Edits to a minibinder against a Moorena ATP-grasp domain protein

The target was an ATP-grasp domain protein from Moorena.

Target sequence: MFSSDGTIPVLNCQEINEICTNKYKTFQLFSDYSPQTYLVNTKEEFIEALKTIPGQYKVVKPVDGLEARNVHIGDDEFLKKQHCPYPFLVQEFLDSRSGIPGIVDGVHDFRVALLNGEILHSIVRTPASGKLVASVTEGGEMRVVEIELIPSTVLELVEQIEKHMVQYGNRFYGIDIALVNGQPKIIELNSRVSIWDNQQHEVFASTKRKLAEVLVAL

Starting binder sequence: MKPLDMFFRGYGGKIVIARQLDEDTVLVYDPDKGRVVEVPKADADKYAYEIDDADEAARIMDKLLAV

In silico complex, binder last:
């Protein structure tokens, strides 16, 4: 197991991996840019969270992001029927239907990939018809967005996250973002950033080269 | 399009570049065999070696993504 005690350079260090994997820690640490999120330990807390969180749809998800396949999205009655072991998260649904001007007209997931504070690429994912969330694996689509087109509100969110993350040194991670009526909100952080084939867009070759330069300098 | 997760570890000039196949299994480049191998995730660190050439590291990434 690699250590982040400062004697062996590591990318990514354990602290970054924990921030990204423990989804409650993610949303508490960056609460100003996060959906309302409650950690519930009992059925009574679950019911109270459902009453408190606004909107028709809400999200139930495990605390550990490695169990992401147990994510449920629905209204209160649907969510009450799901069997999730306590503790788990109950969270505001991020309604991104208003889109991102000049980029996407509706529901979306906007990802930026960061290496040591530099955005190496950004992509927007859009859902399959009728889906509430964007997912390429569920028939959605992905498109590279030119860095120059990234909204300034997204750049401000990235800056705030980076103010915390810079203390951990060499870092390569992704931020998934939804604009909810023009306001950027964190969908999730990922310390295992996917890199697509160069044939799909030349930016992924540039991402790999820049990452490779950092890796060999460790 | 199917993006696949990759992860990277540094260790005193030795690095391993890996592509995660599933919860317990990764692809890594084996420098002794000269090819990509599938191994348990817990064993990935055993394939770390000195890589000081960015072109070599990028080629390893390409090999992992091509499988």
């Amino acid at each position: 197991m690699f250590s982040s005690d400062g004697t062996i350079p590591v990318l990514n260090c354990q602290e970054i991996n924990e921030i990204c994997t423990n989804k409650y820690k993610t949303f508490q640490l960056f609460s100003d840019y996060s959906p309302q999120t409650y950690l519930v330990n009992t059925k009574e807390e679950f019911i109270e969270a459902l009453k408190t969180i606004p909107g028709q749809y809400k999200v139930v998800k495990p605390v550990d992001g490695l169990e992401a396949r147990n994510v449920h999205i629905g209204d209160d009655e649907f969510l009450k029927k799901q069997h999730c072991p306590y503790p788990f998260l109950v969270q505001e649904f991020l309604d991104s239907r208003s889109g991102i001007p000049g980029i996407v007209d509706g529901v979306h997931d906007f990802r930026v990939a960061l290496l040591n504070g530099e955005i190496l690429h950004s992509i927007v994912r859009t859902p399959a018809s009728g889906k509430l969330v964007a997912s390429v694996t569920e028939g959605g689509e992905m498109r590279v967005v030119e860095i120059e087109l990234i909204p300034s509100t997204v750049l401000e969110l990235v800056e705030q996250i980076e103010k915390h993350m810079v203390q951990y040194g060499n870092r390569f991670y992704g931020i998934d973002i939804a604009l909810v009526n023009g306001q950027p909100k964190i969908i999730e952080l990922n310390s295992r950033v996917s890199i697509w084939d160069n044939q799909q867009h030349e930016v992924f070759a540039s991402t790999k080269r820049k990452l490779a330069e950092v890796l060999v300098a460790l | 399009m199917k993006p696949l997760d990759m992860f990277f570890r540094g260790y005193g000039g030795k690095i391993v570049i890996a592509r995660q196949l599933d919860e317990d299994t990764v692809l890594v480049y084996d420098p002794d065999k000269g090819r990509v191998v599938e191994v348990p995730k817990a064993d990935a660190d055993k394939y770390a070696y000195e890589i000081d050439d960015a072109d070599e590291a990028a080629r390893i990434m390409d090999k992992l993504l091509a499988v």

All structures and outcomes described here were predicted by computation, and none was measured.

The first variant was D5S/L65E. The binder's loop residue D5 lay against target R192 and hydrogen-bonded to target S194, while L65, in helix 2, grazed target I195, W196 and K208. The variant's engagement with the target likely faded, and it was dropped. The binder shifted, with S5 resting on target R192 and E65 on target W196. The S194 hydrogen bond was lost, as was one from binder Q20 to target R192. These losses may explain the decline, but neither edit was isolated.

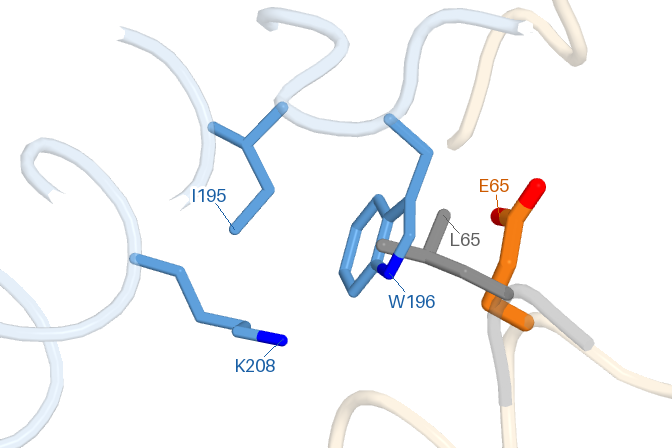
L65E with target I195, W196 and K208, showing the old side chain in gray, the new one in orange and target residues in blue. In every panel, a dashed line is a polar contact in that particular model; the text goes by what most predictions agree on, which may be fewer bonds.

A54V/M61F changed helix 2, where A54 touched target A212 and E213, and M61 touched target K208, L211 and A212. With both edits, the complex was predicted to be far less stable, and the starting design was retained. No reliable binding arrangement emerged, so contacts could not explain the result. Enlarging two side chains on the same helix face may have crowded the interface.

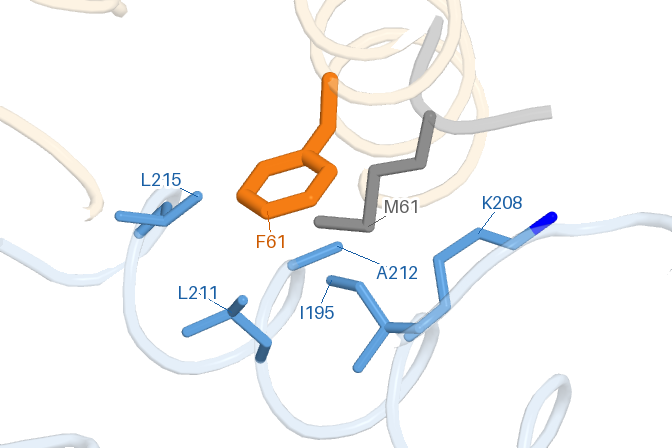
M61F with target I195, K208, L211, A212 and L215.

F7W enlarged a strand 1 residue that had no consistent target contact. The edit impaired predicted binding and was discarded. W7 reached target R192, but binder Q20 lost its hydrogen bond to that arginine, and binder M1 and P3 lost contact with target W196. The bulkier ring may have disturbed more than it added.

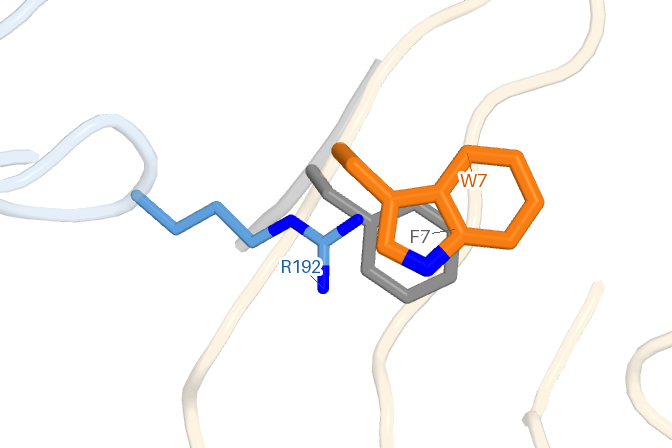
F7W with target R192.

K41E reversed the charge of a helix 1 lysine that sat near the positively charged target R192. Engagement with the target likely intensified, and this variant became the best design so far. E41 formed a salt bridge with the arginine. Binder Y11 also gained contact with target P9, while binder M1 left target M142 and W196. Turning repulsion into attraction was the probable benefit.

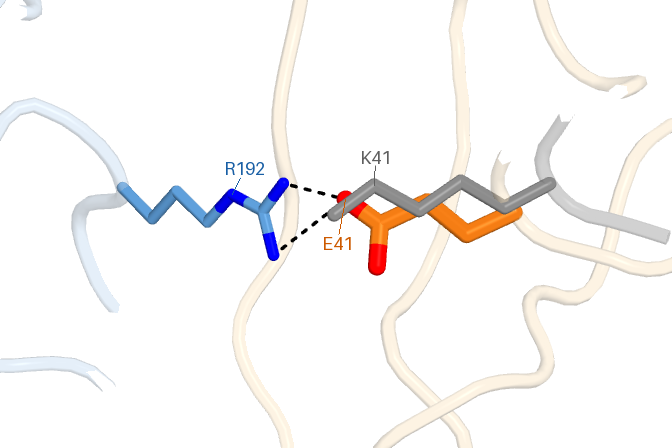
K41E with target R192.

L4G removed a loop side chain that only brushed target S194. With this edit added to K41E, the complex was predicted to be more stable, and both were carried forward. G4 made no persistent target contact, so contacts did not explain the gain. Glycine may have let the loop adopt a more suitable backbone shape.

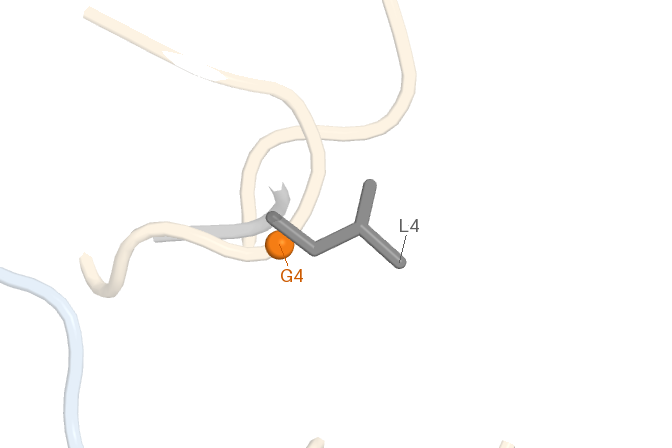
L4G, with no target residue near enough to be drawn.

M61F was then made alone, replacing the helix 2 methionine that lay against target K208, L211 and A212. It impaired modelled binding and was not kept. F61 retained those neighbors and also reached target L215. Despite the added contact, a rigid ring probably fitted this surface less well than flexible methionine.

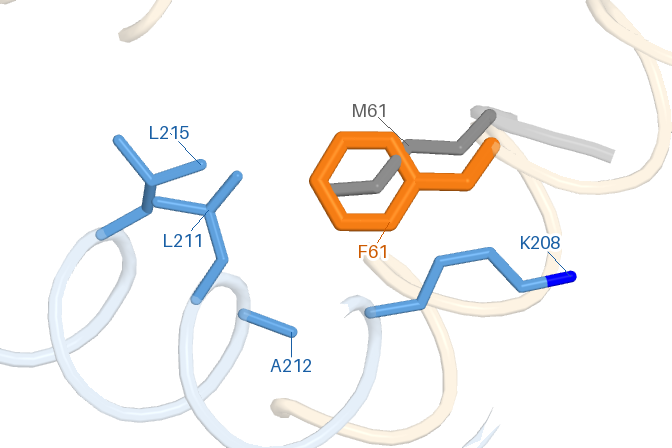
M61F with target K208, L211, A212 and L215.

I51M altered a binder loop residue in marginal contact with target V216. The variant's engagement with the target likely remained steady, and L4G/K41E stayed the best design so far. M51 settled more fully against the valine, but this hydrophobic contact apparently added little.

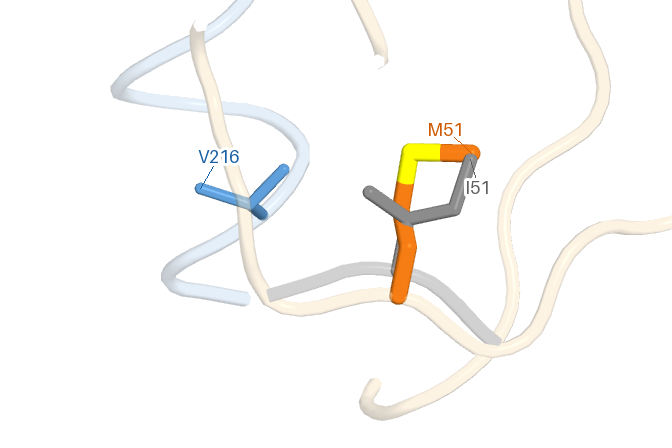
I51M with target V216.

R9K/A54V combined edits in strand 1 and helix 2. Binder R9 lay against target P9 and near the like charge of target R192, while A54 touched target A212 and E213. The complex was predicted to be about as stable as before, and the pair was not adopted. K9 only grazed target V10, V54 added contact with target R209, and binder Y11 lost target I8. The edits may each have been neutral or may have offset one another.

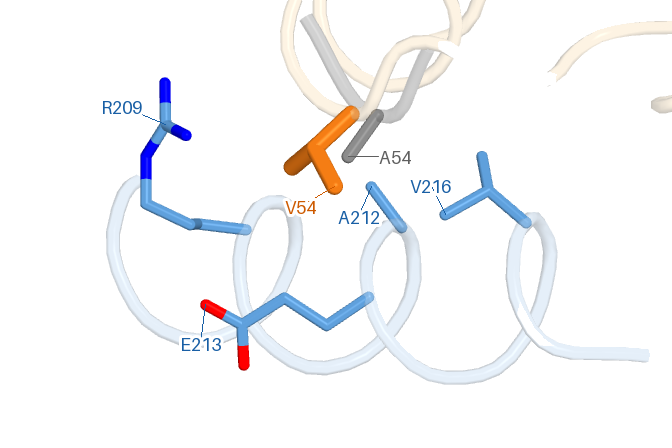
A54V with target R209, A212, E213 and V216.

In F8Y/D52M, the strand 1 residue F8 had sat among target F172, I195, L211 and L215, and the loop residue D52 had skimmed target V216. Together the edits greatly impaired predicted binding and were dropped. Y8 touched target L11 in place of I195, M52 remained peripheral, and binder I15 gained contact with target V216. A hydroxyl in a hydrophobic pocket was a plausible cost, although D52M could also have contributed.

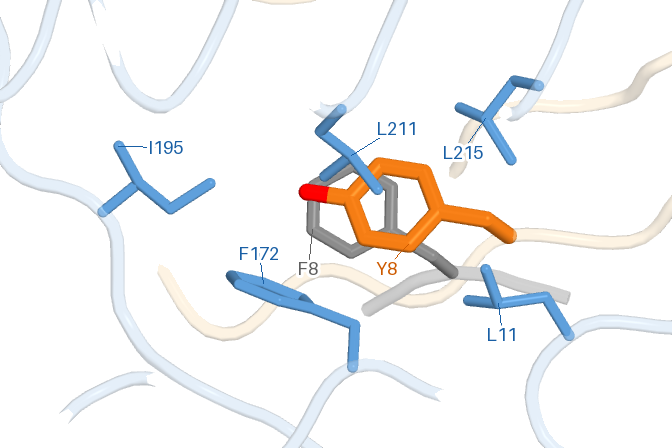
F8Y with target L11, F172, I195, L211 and L215.

K2Q/E23Q neutralized two binder loop residues. K2 was near the like charges of target R111 and R125, and E23 lightly touched target L66 and R69. Engagement likely held steady, leaving the best design so far unchanged. Q2 had no lasting contact and Q23 just reached target E67, suggesting that these charges mattered little to the interface.

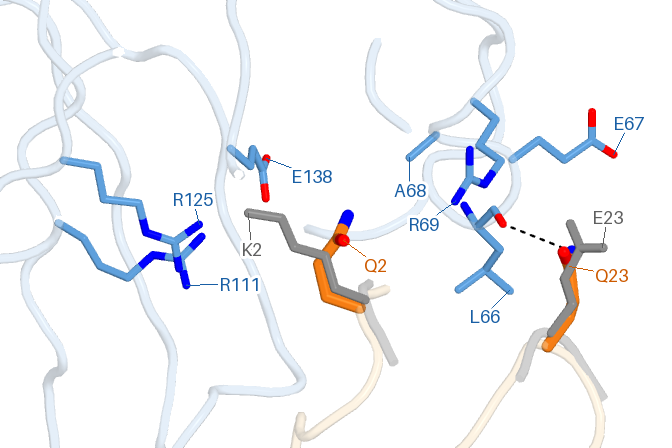
K2Q/E23Q with target L66, E67, A68, R69, R111, R125 and E138.

F8L put a smaller, aliphatic side chain at the strand 1 position facing target F172, I195, L211 and L215. The complex was predicted to be far less stable, so phenylalanine stayed. Binder L8 kept the other contacts but lost target I195, while binder Y11 gained target F2. Hydrophobicity alone seemed insufficient, and the pocket probably favored the size and flat shape of phenylalanine.

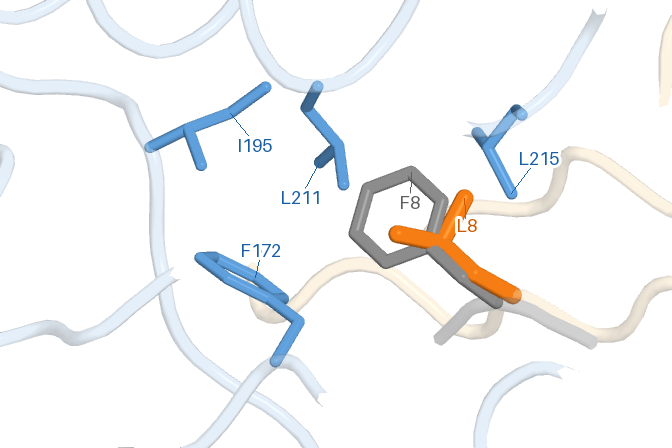
F8L with target F172, I195, L211 and L215.

D52I replaced the loop aspartate that skimmed target V216. The edit impaired computed binding and was set aside. I52 made equally slight contact with the valine, so the contacts offered no explanation. Aspartate may have better suited the shape or solvent exposure of the loop.

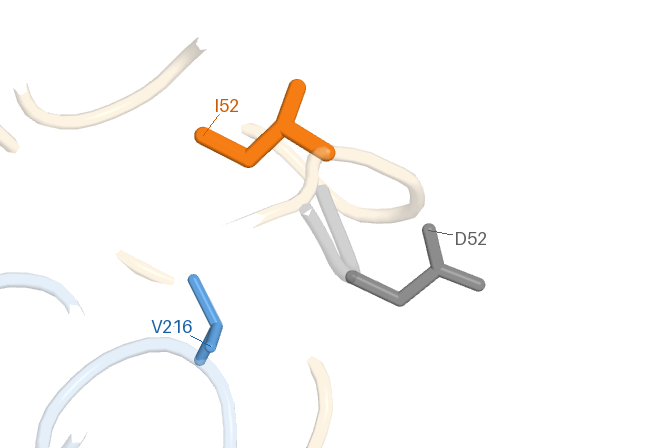
D52I with target V216, the old binder superimposed on the new binding position.

M6L/A54V again paired strand 1 with helix 2. Binder M6 made a backbone hydrogen bond with target V193 and lay against target I195, while A54 touched target A212 and E213. The variant's engagement likely intensified, and both edits joined L4G/K41E in the best design so far. L6 only brushed target R192, V193 and I195, and V54 added target R209. Binder F8 gained packing and a backbone hydrogen bond with target V10, and binder R9 bonded to the backbone of target T7, although F8 lost target F172 and binder Y11 lost target I8. Closer pairing of strand 1 with the target's N-terminal segment may have driven the gain, but neither edit was tested alone.

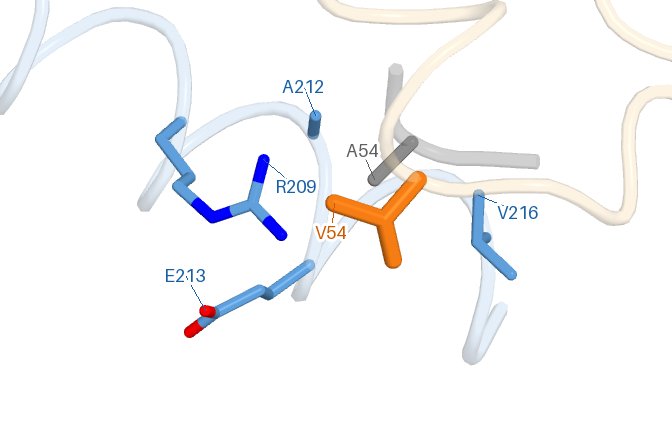
A54V with target R209, A212, E213 and V216.

R9A/V54A shortened two side chains. In strand 1, R9 hydrogen-bonded to target T7 and lay along target T7, I8 and P9, while V54 in helix 2 touched target R209, A212 and E213. The resulting complex was predicted to be far less stable, and the variant was discarded. A9 had no consistent contact, and A54 lost target R209. The backbone hydrogen bonds from binder F8 to target V10 and from binder G10 to target I8 also disappeared. The arginine may have secured this pairing, though its share of the effect was not isolated.

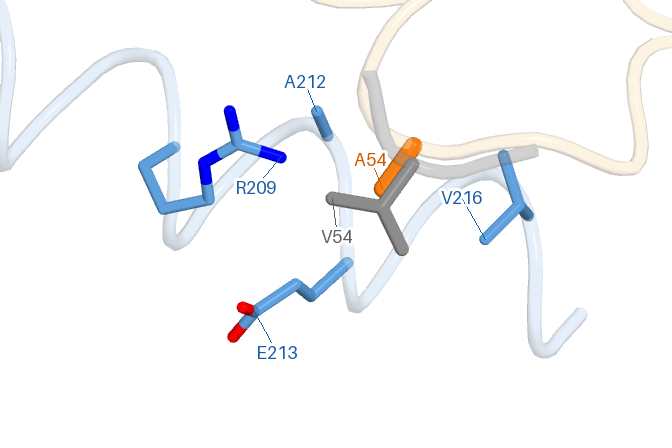
V54A with target R209, A212, E213 and V216.

M61F was introduced into the binder now carrying M6L/A54V, where M61 in helix 2 still rested on target K208, L211 and A212. It greatly impaired predicted binding and was not kept. F61 again reached target L215, and binder L6 gained a backbone hydrogen bond with target V193. However, binder F8 lost its hydrogen bond and packing with target V10, and binder R9 lost its bond to the backbone of target T7. The ring may have displaced strand 1 by crowding the hydrophobic surface it shared with binder F8.

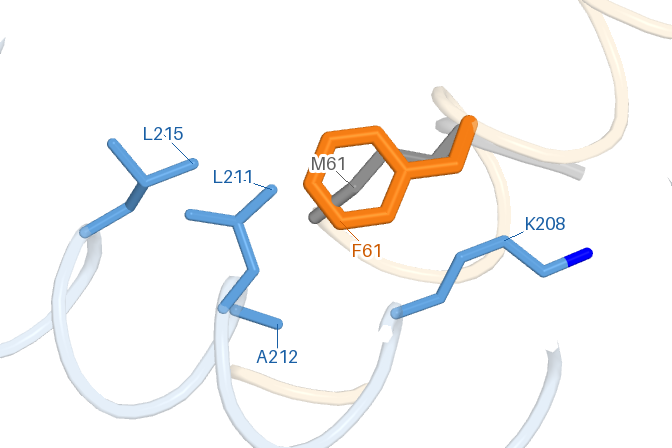
M61F with target K208, L211, A212 and L215.

The best design overall carried L4G/M6L/K41E/A54V. It was predicted to bind far better than the starting design, and its interface was modelled with confidence.

Final binder sequence: MKPGDLFFRGYGGKIVIARQLDEDTVLVYDPDKGRVVEVPEADADKYAYEIDDVDEAARIMDKLLAV

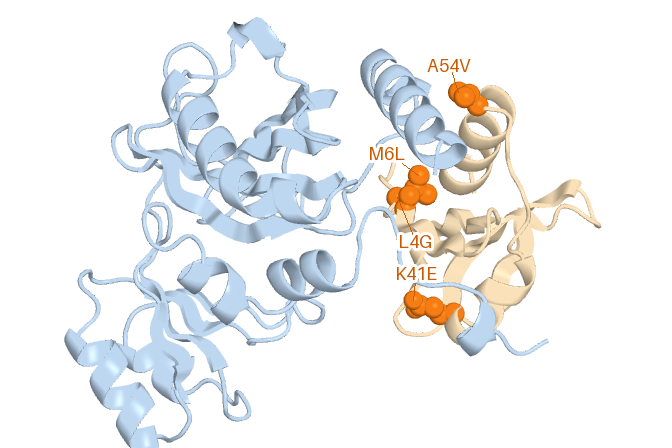
The whole final complex, with the target in pale blue, the binder in pale orange and side chains that differ from the start as orange spheres.

The predictions favored a binder that covered the target's hydrophobic surface around L211, A212 and L215 with phenylalanine at position 8 and flexible methionine at 61, accompanied by binder I15, I17, V54 and A57. They also favored backbone pairing of binder F8 and G10 with target V10 and I8, with arginine at binder position 9 reaching target T7. An acidic residue at 41 suited target R192, and glycine was preferred to leucine at 4, where the final design had a backbone hydrogen bond to target I195. Leucine at 6 and valine at 54 were supported only as a pair. Binder D55 and D62 formed salt bridges with target R209 and K208, respectively, but were never varied.

The predictions disfavored lysine at binder position 41, leucine at 8, phenylalanine at 61, tryptophan at 7 and isoleucine at 52, along with the combinations D5S/L65E, F8Y/D52M and R9A/V54A. Extra contact from an edited side chain did not by itself improve predicted binding, particularly when hydrogen bonds were lost elsewhere.